Side-chain swaps in a minibinder for a Planktosalinus DUF922 protein

The starting design is a minibinder of 66 residues, modelled against a DUF922 domain-containing protein from Planktosalinus. The target sequence may be just one domain of that protein.

Target: MKLVAFLVLFLFQAEDPMVISWNEHQQLSWEDFQGKPDTRSSFAALTHSGIAFNYGVTIENEIIHLTTKVDAYFYPEMSWAKPDKINDHILKHEQAHFDITEIHARKLRKAFAEYTVTKKYKNELPAIFTKLNRERQQMQDRFDKETNHSMNIEKERDWQKYIEEELKKLEKWNIDS

Starting design: MSKIKEITIKEMPDGSVIIRLREKEETKIDENGKKTTTYFAQMTSVDPRLISEAVKEFLERLRRRR

Predicted starting complex, target first:
Amino acid sequence: MKLVAFLVLFLFQAEDPMVISWNEHQQLSWEDFQGKPDTRSSFAALTHSGIAFNYGVTIENEIIHLTTKVDAYFYPEMSWAKPDKINDHILKHEQAHFDITEIHARKLRKAFAEYTVTKKYKNELPAIFTKLNRERQQMQDRFDKETNHSMNIEKERDWQKYIEEELKKLEKWNIDS
Amino acid sequence: MSKIKEITIKEMPDGSVIIRLREKEETKIDENGKKTTTYFAQMTSVDPRLISEAVKEFLERLRRRR
Repeated sequence: MKLVAFLVLFLFQAEDPMVISWNEHQQLSWEDFQGKPDTRSSFAALTHSGIAFNYGVTIENEIIHLTTKVDAYFYPEMSWAKPDKINDHILKHEQAHFDITEIHARKLRKAFAEYTVTKKYKNELPAIFTKLNRERQQMQDRFDKETNHSMNIEKERDWQKYIEEELKKLEKWNIDS
Repeated sequence: MSKIKEITIKEMPDGSVIIRLREKEETKIDENGKKTTTYFAQMTSVDPRLISEAVKEFLERLRRRR
């Protein structure tokens, strides 16, 4: 309850939250985890990431023009780490959560590029976003379940390779490409 | 221009959380009758693992086994 209200208030109350854009040339460091650790949690760290989708539609005498922008963001002030519990292995696990968010940002950029805009865009664009975000959540859940939250070293290695391969398949839709 | 005055938070049937903000629509007609409508919106996803973990921790604190 308080954590949910804190997240919403923090993200959008008075000003835009601090964000880090996903970048293939710069990985997260523990200095990026600036949130207050939840001492009630058994986890050593928590990554908060998400996809931001901005769009504009201009209709001029029946001609419809669509502009989209999709960003994978990490939220430093809502992500935390317990200084006495973290290490390089755990940092790679948290980076992988952010990488999974980027995979789905790339899938969204592809889906929006393939979308033919219509007057029903107010329903169609959100539906595309929601579908891909559901897929993101499913992949995030599988990642933690199969790796047992980083504790299964072999599964962690397999997932890290899989995530790298998925990013490479979608290289065309990297925002910097 | 636009300030966020209202945020809509929606939990979807699949458990994902979608936040909608900064919706704006304008229509202008020039001196020749040419009509232009511009619509703008932002959507943001929230990682529900944070929400679910907070709920689990709350329930565990209520139990005597802690």

The binder lays its fourth strand alongside a target strand, with T37, Y39, A41, M43 and S45 making backbone hydrogen bonds to the target's I59, V57, Y55, F53 and I51, respectively. The binder's I18, M43 and S45 rest against the target's helical F129, while its D14, R22 and E25 form salt bridges with the target's R134, D16 and K122.

Every structure and binding outcome described here is a computed prediction, and none has been measured. Each variant is compared with the baseline, the best design up to that point.

1. What happens when the binder takes I4E, S45D and R61E together? Prediction: Computed binding stays about level, and the baseline is kept. In the baseline, I4 touches the target's F12, S45 hydrogen-bonds to its I51, N133 and R136, and the helix residue R61 has no lasting contact. The variant has no reliable pose, so it is unclear how the new acidic side chains are accommodated.

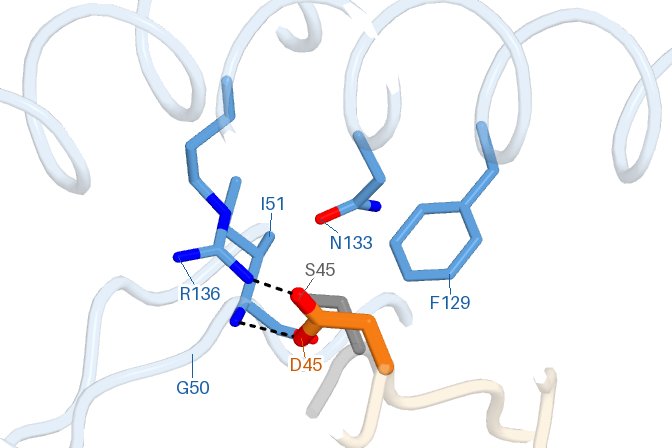
S45D is shown near G50, I51, F129, N133 and R136, with the old side chain gray, the new one orange and target residues blue. Only one of the repeated predictions is pictured each time, with dashes for its possible hydrogen bonds; the description keeps to bonds found in a majority of the models.

2. How does the binder fare with A41W, Q42K and E53F? Prediction: Computed binding goes down, and the swaps are dropped. A41 lies against the target's Y55, Q42 hydrogen-bonds to its N54, and the binder's helical E53 has no steady partner. Tryptophan might crowd the strand pairing, or lysine might lose the hydrogen bond, but the variant cannot be placed with confidence and no swap can be singled out.

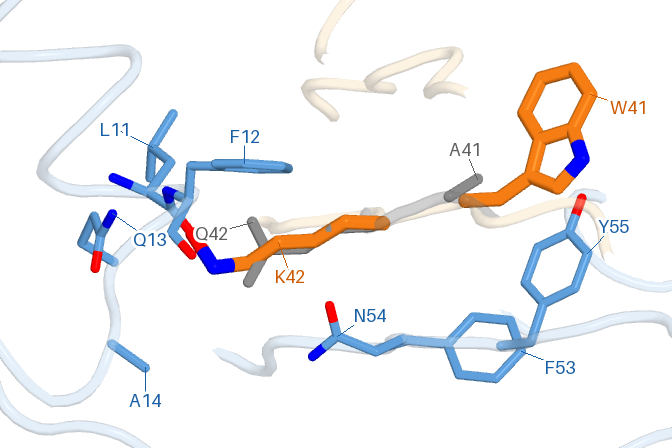
A41W and Q42K appear with target residues including F53, N54 and Y55.

3. What does L62W do in the binder's helix? Prediction: The variant is neither superior nor inferior by the score, so the baseline stands. L62 has no regular contact with the target, and the uncertain pose leaves open whether the larger ring finds one.

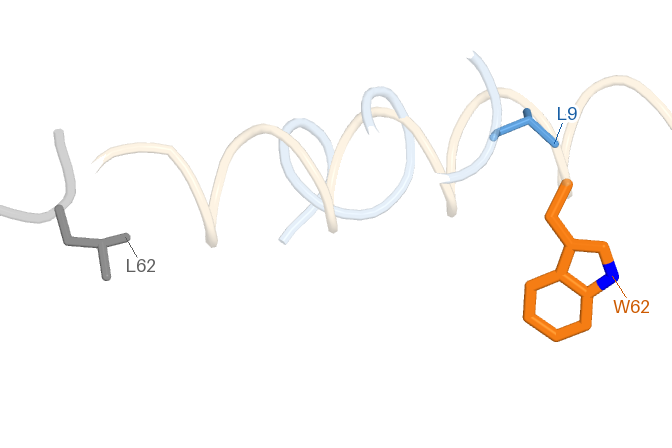
L62W is drawn near the target's L9, with the variant laid onto the earlier design's pose.

4. What about E53D, in the same helix? Prediction: Computed binding is essentially unchanged, and E53 stays. Aspartate keeps the negative charge on a shorter side chain, at a position with no steady target contact. That may explain the indifference, although the variant's placement is unreliable.

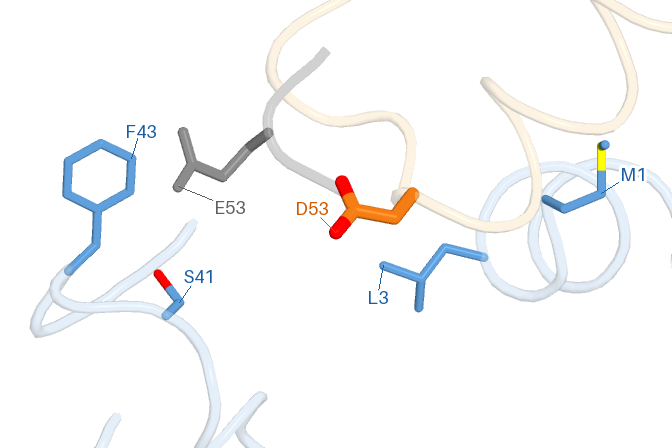
E53D is drawn near the target's M1, L3, S41 and F43, with the variant overlaid on the earlier pose.

5. What follows from A41L alone, in the fourth strand? Prediction: Computed binding goes up, and this variant becomes the baseline. Like alanine, leucine bonds to the backbone of the target's Y55 and packs against that residue. Its larger nonpolar side chain plausibly covers more of the aromatic ring. The pose also shifts, so the gain may not be purely local.

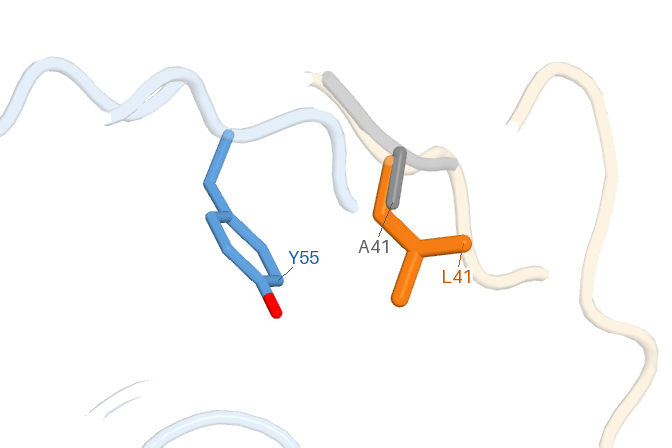
A41L is shown beside the target's Y55.

6. How do K5R, I18L and M43Q work together? Prediction: The variant is far inferior by the score and is discarded. The binder's K5 has no steady contact, but I18 leans on the target's F129 and N133, and M43 nestles among its F53, P126 and F129. A polar amide in that greasy patch is a likely culprit. With several swaps and no dependable pose, this remains an inference.

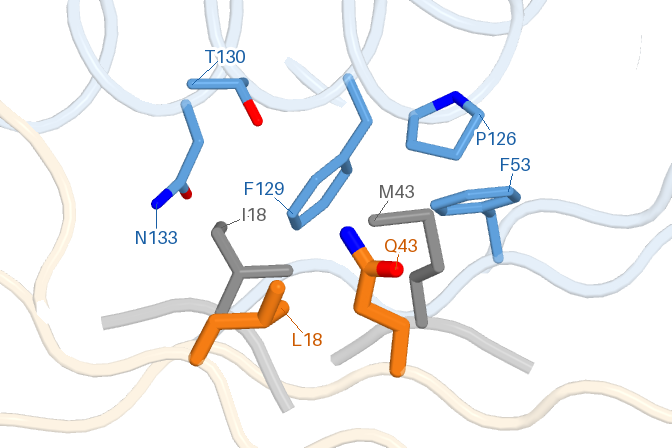
M43Q and I18L appear with the target's F53, P126, F129, T130 and N133.

7. What is the effect of T44L, further along the fourth strand? Prediction: Computed binding rises, and L44 is carried forward. Threonine only grazes the target's I51, A52, Y75 and F129, whereas leucine packs against A52. A longer, fully nonpolar side chain seems to suit this surface. Elsewhere, the binder's Q42 regains its hydrogen bond to the target's N54, and its L50 loses contact with the target's H48.

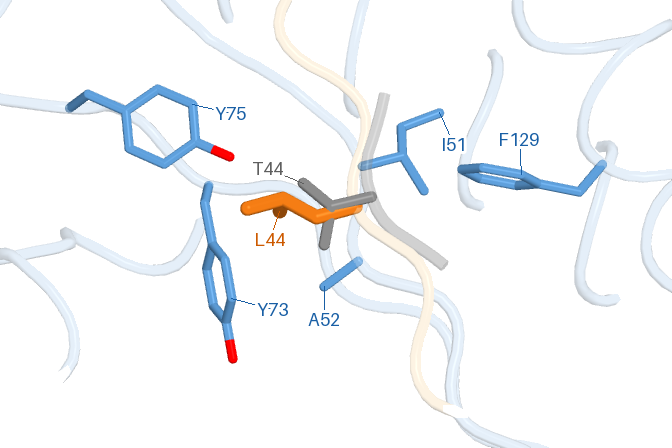
T44L is shown with the target's I51, A52, Y73, Y75 and F129.

8. What comes of P48G, in the loop after that strand? Prediction: This variant is superior by the score and takes over as the baseline. Proline hardly reaches the target's H48 and Q137, while glycine makes a backbone hydrogen bond to Q137. Glycine has a backbone NH and a flexibility that proline lacks, which may let the loop settle. The binder's D47 also gains a hydrogen bond to the target's H48, its R22 meets Q13, and its I18 trades N133 for T130. A salt bridge from the binder's R61 to the target's E77 is lost.

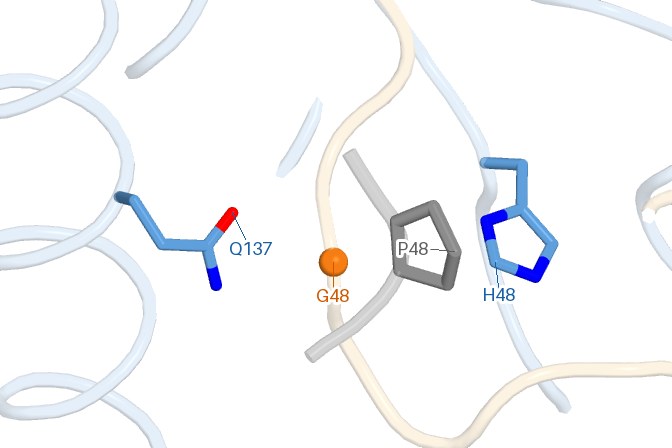
P48G is shown with the target's H48 and Q137.

9. Does F40I, in the fourth strand, make a difference? Prediction: Computed binding holds about steady, and F40 is retained. Phenylalanine brushes the target's N54, Y55 and G56, and isoleucine just as lightly brushes F6, Y55 and G56, so the ring seems to contribute little in this pose. The binder's V46 and R61 gain contacts with the target's M78 and E77, respectively, while its S52 loses a hydrogen bond to the M78 backbone.

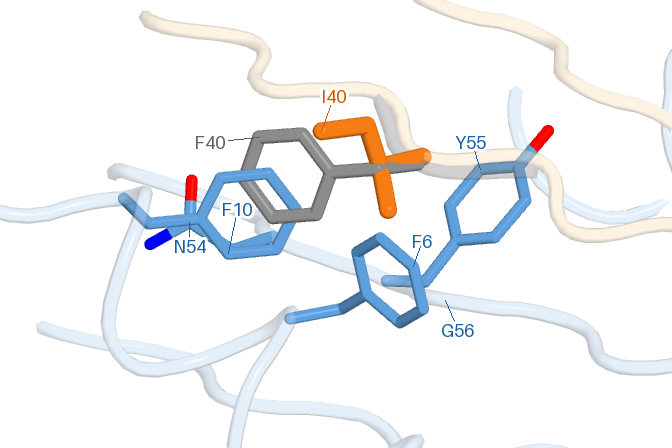
F40I appears among the target's F6, F10, N54, Y55 and G56.

10. What if T37W, L44F and R61N are combined? Prediction: Computed binding goes down sharply, and none is kept. In the baseline, T37 pairs with the target's I59, L44 sits on its A52, and R61 hydrogen-bonds to its E15 backbone. Bulky rings could disturb the paired strand, and asparagine has less reach than arginine. No trustworthy pose emerges to separate these possibilities.

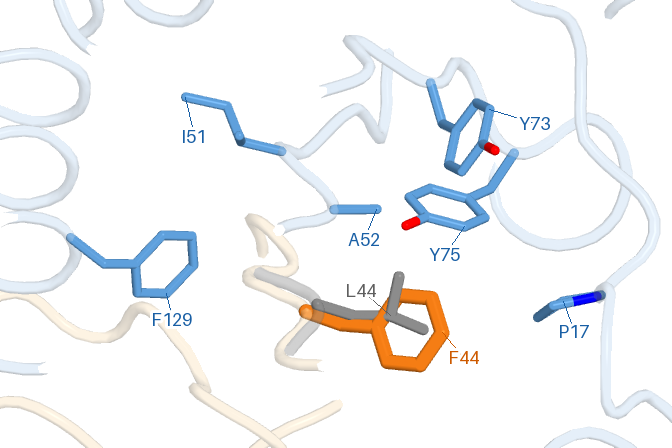
L44F is drawn with the target's P17, I51, A52, Y73, Y75 and F129.

11. How does T38Y, early in the fourth strand, compare? Prediction: It is about even by the score, so T38 remains. Threonine packs against the target's T58, and tyrosine keeps that contact while also reaching F6. The added aromatic contact brings no evident benefit.

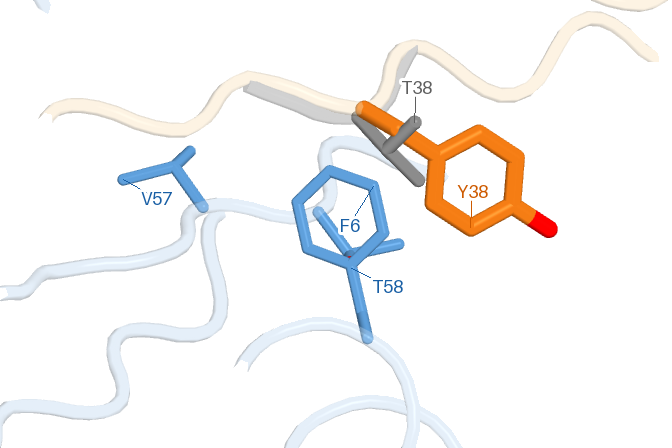
T38Y is shown near the target's F6, V57 and T58.

12. What results from K24I, V46I and R49K? Prediction: Computed binding goes up, and all three enter the baseline. Position 24, in the third strand, has no steady target contact either way. I46 keeps valine's packing on the target's H48 and Y75 and adds M78, plausibly through its extra carbon. In the loop, R49 contacts the target's L46 and H97 and forms salt bridges with E94 and D144, whereas K49 merely skims F43 and H48. The contacts do not explain why that loss is tolerated, and no single swap can take the credit.

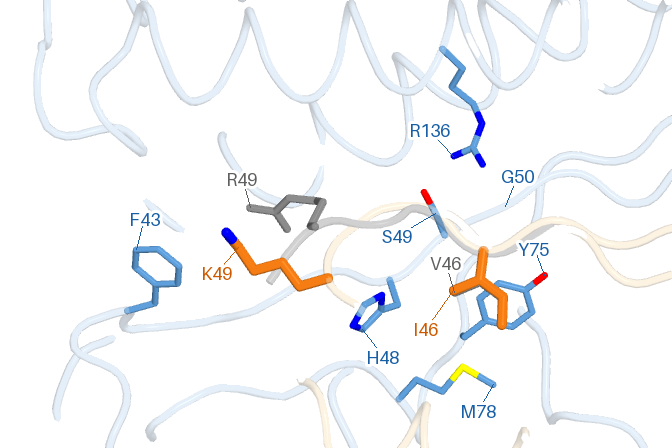
R49K and V46I appear with target residues including F43, H48, Y75 and M78.

13. What does L44R do in the fourth strand? Prediction: The variant is inferior by the score, and leucine stays. L44 now packs against the target's P17, A52 and Y73. Arginine keeps the latter two but loses P17, and its charge probably suits this largely nonpolar site poorly. The binder also loses I18's packing on F129, I46's packing on M78 and S45's backbone hydrogen bond to Y75.

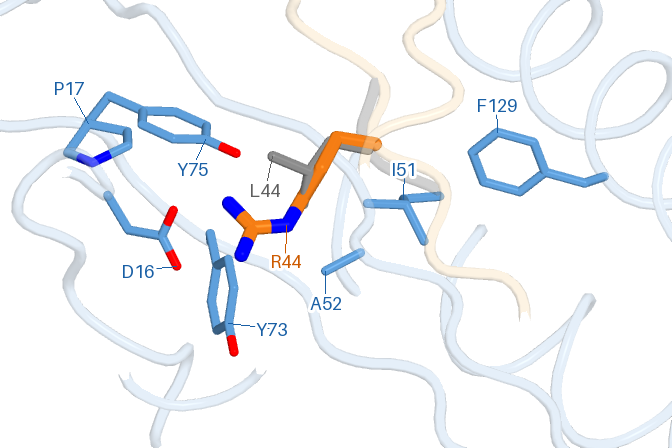
L44R is shown with target residues including D16, P17, A52 and Y73.

14. And M12Q, in the second strand? Prediction: There is no real change in computed binding, and the baseline is kept. Methionine and glutamine both make only glancing contact with the target's T130, so polarity seems to matter little at this edge of the interface.

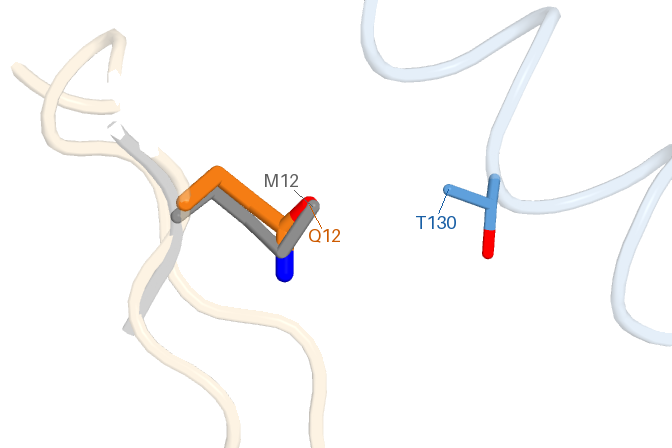
M12Q is shown beside the target's T130.

15. How does the fourth strand respond to L44N? Prediction: Computed binding drops steeply, so the swap is rejected. Leucine's packing on the target's P17, A52 and Y73 gives way to a model with no reliable pose. Asparagine is close to leucine in size but polar, and it favors strands less. It also lacks arginine's long hydrocarbon stem, which may be why it costs more.

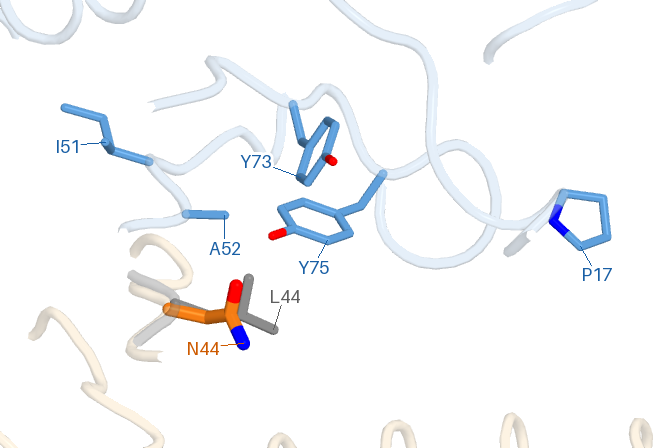
L44N is drawn with the target's P17, I51, A52, Y73 and Y75.

16. What happens with M12Q, L62W and R63E together? Prediction: By the score this variant is inferior, and the baseline stands. Q12 still only grazes the target's T130. In the binder's helix, W62 reaches the target's P17 where leucine had no steady partner, and position 63 has none before or after. The binder's S16 and I18 also gain contacts with the target's N133, so the contacts do not account for the decline. R63E is a suspect because the other swaps were each neutral alone, but L62W was tested on an earlier baseline.

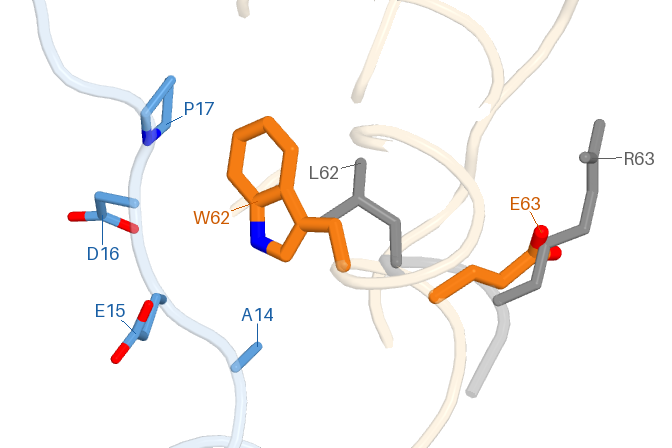
L62W and R63E appear with the target's A14, E15, D16 and P17.

17. What does L41I do in the fourth strand? Prediction: Computed binding is much the same, and L41 is kept. Isoleucine preserves both the backbone bond and the packing with the target's Y55, suggesting that either branched shape serves. Elsewhere, the binder's K5 comes near the target's like-charged K122, and its F40 loses contact with the target's N54.

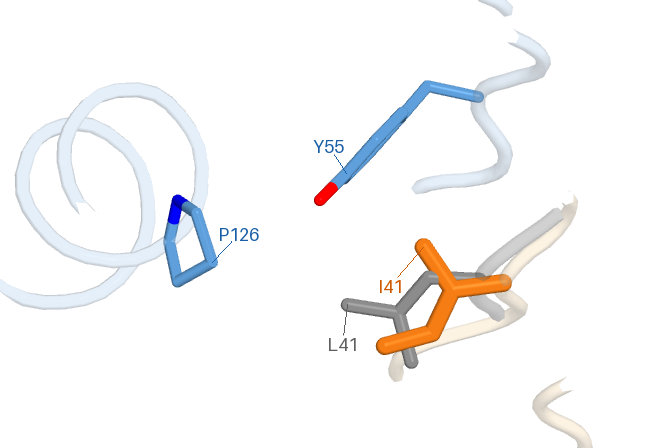
L41I is shown with the target's Y55 and P126.

The best design overall is variant 12, which carries K24I, A41L, T44L, V46I, P48G and R49K. It is far superior to the start by the score, and its interface is predicted with confidence.

Final design: MSKIKEITIKEMPDGSVIIRLREIEETKIDENGKKTTTYFLQMLSIDGKLISEAVKEFLERLRRRR

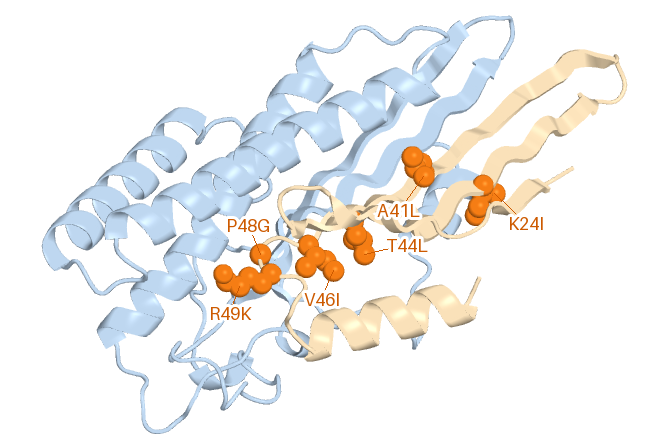
The whole final complex is shown with the target pale blue, the binder pale orange and the side chains that differ from the start as orange spheres.

For this target, the predictions favor a binder strand that pairs with the target's backbone from I51 to I59, through binder positions 37, 39, 41, 43 and 45. Along that strand they favor medium-sized nonpolar side chains: leucine or isoleucine at 41 against the target's Y55, and leucine at 44 against its P17, A52 and Y73. The best model also has the binder's Y39 on Y55, Y121 and K122, its M43 on F53, P126 and F129, and its I46 on H48, Y75 and M78, though these choices were not tested singly.

Beyond the strand, glycine is preferred to proline at binder position 48, where the backbone bonds to the target's Q137. The binder's A54, V55 and F58 provide nonpolar cover for the target's M78. Polar contacts complete the modelled interface: the binder's Q42 with N54, S45 with N133 and R136, D47 with S49 and R136, R22 and R65 with D16, and E25 with K122.

The predictions argue most clearly against arginine or asparagine at binder position 44. Combined swaps suggest, less firmly, avoiding a polar residue at 43 and large rings at 37, 41 or 44. The swaps tried at 12, 38 and 40 make little difference, and an added contact does not by itself raise computed binding.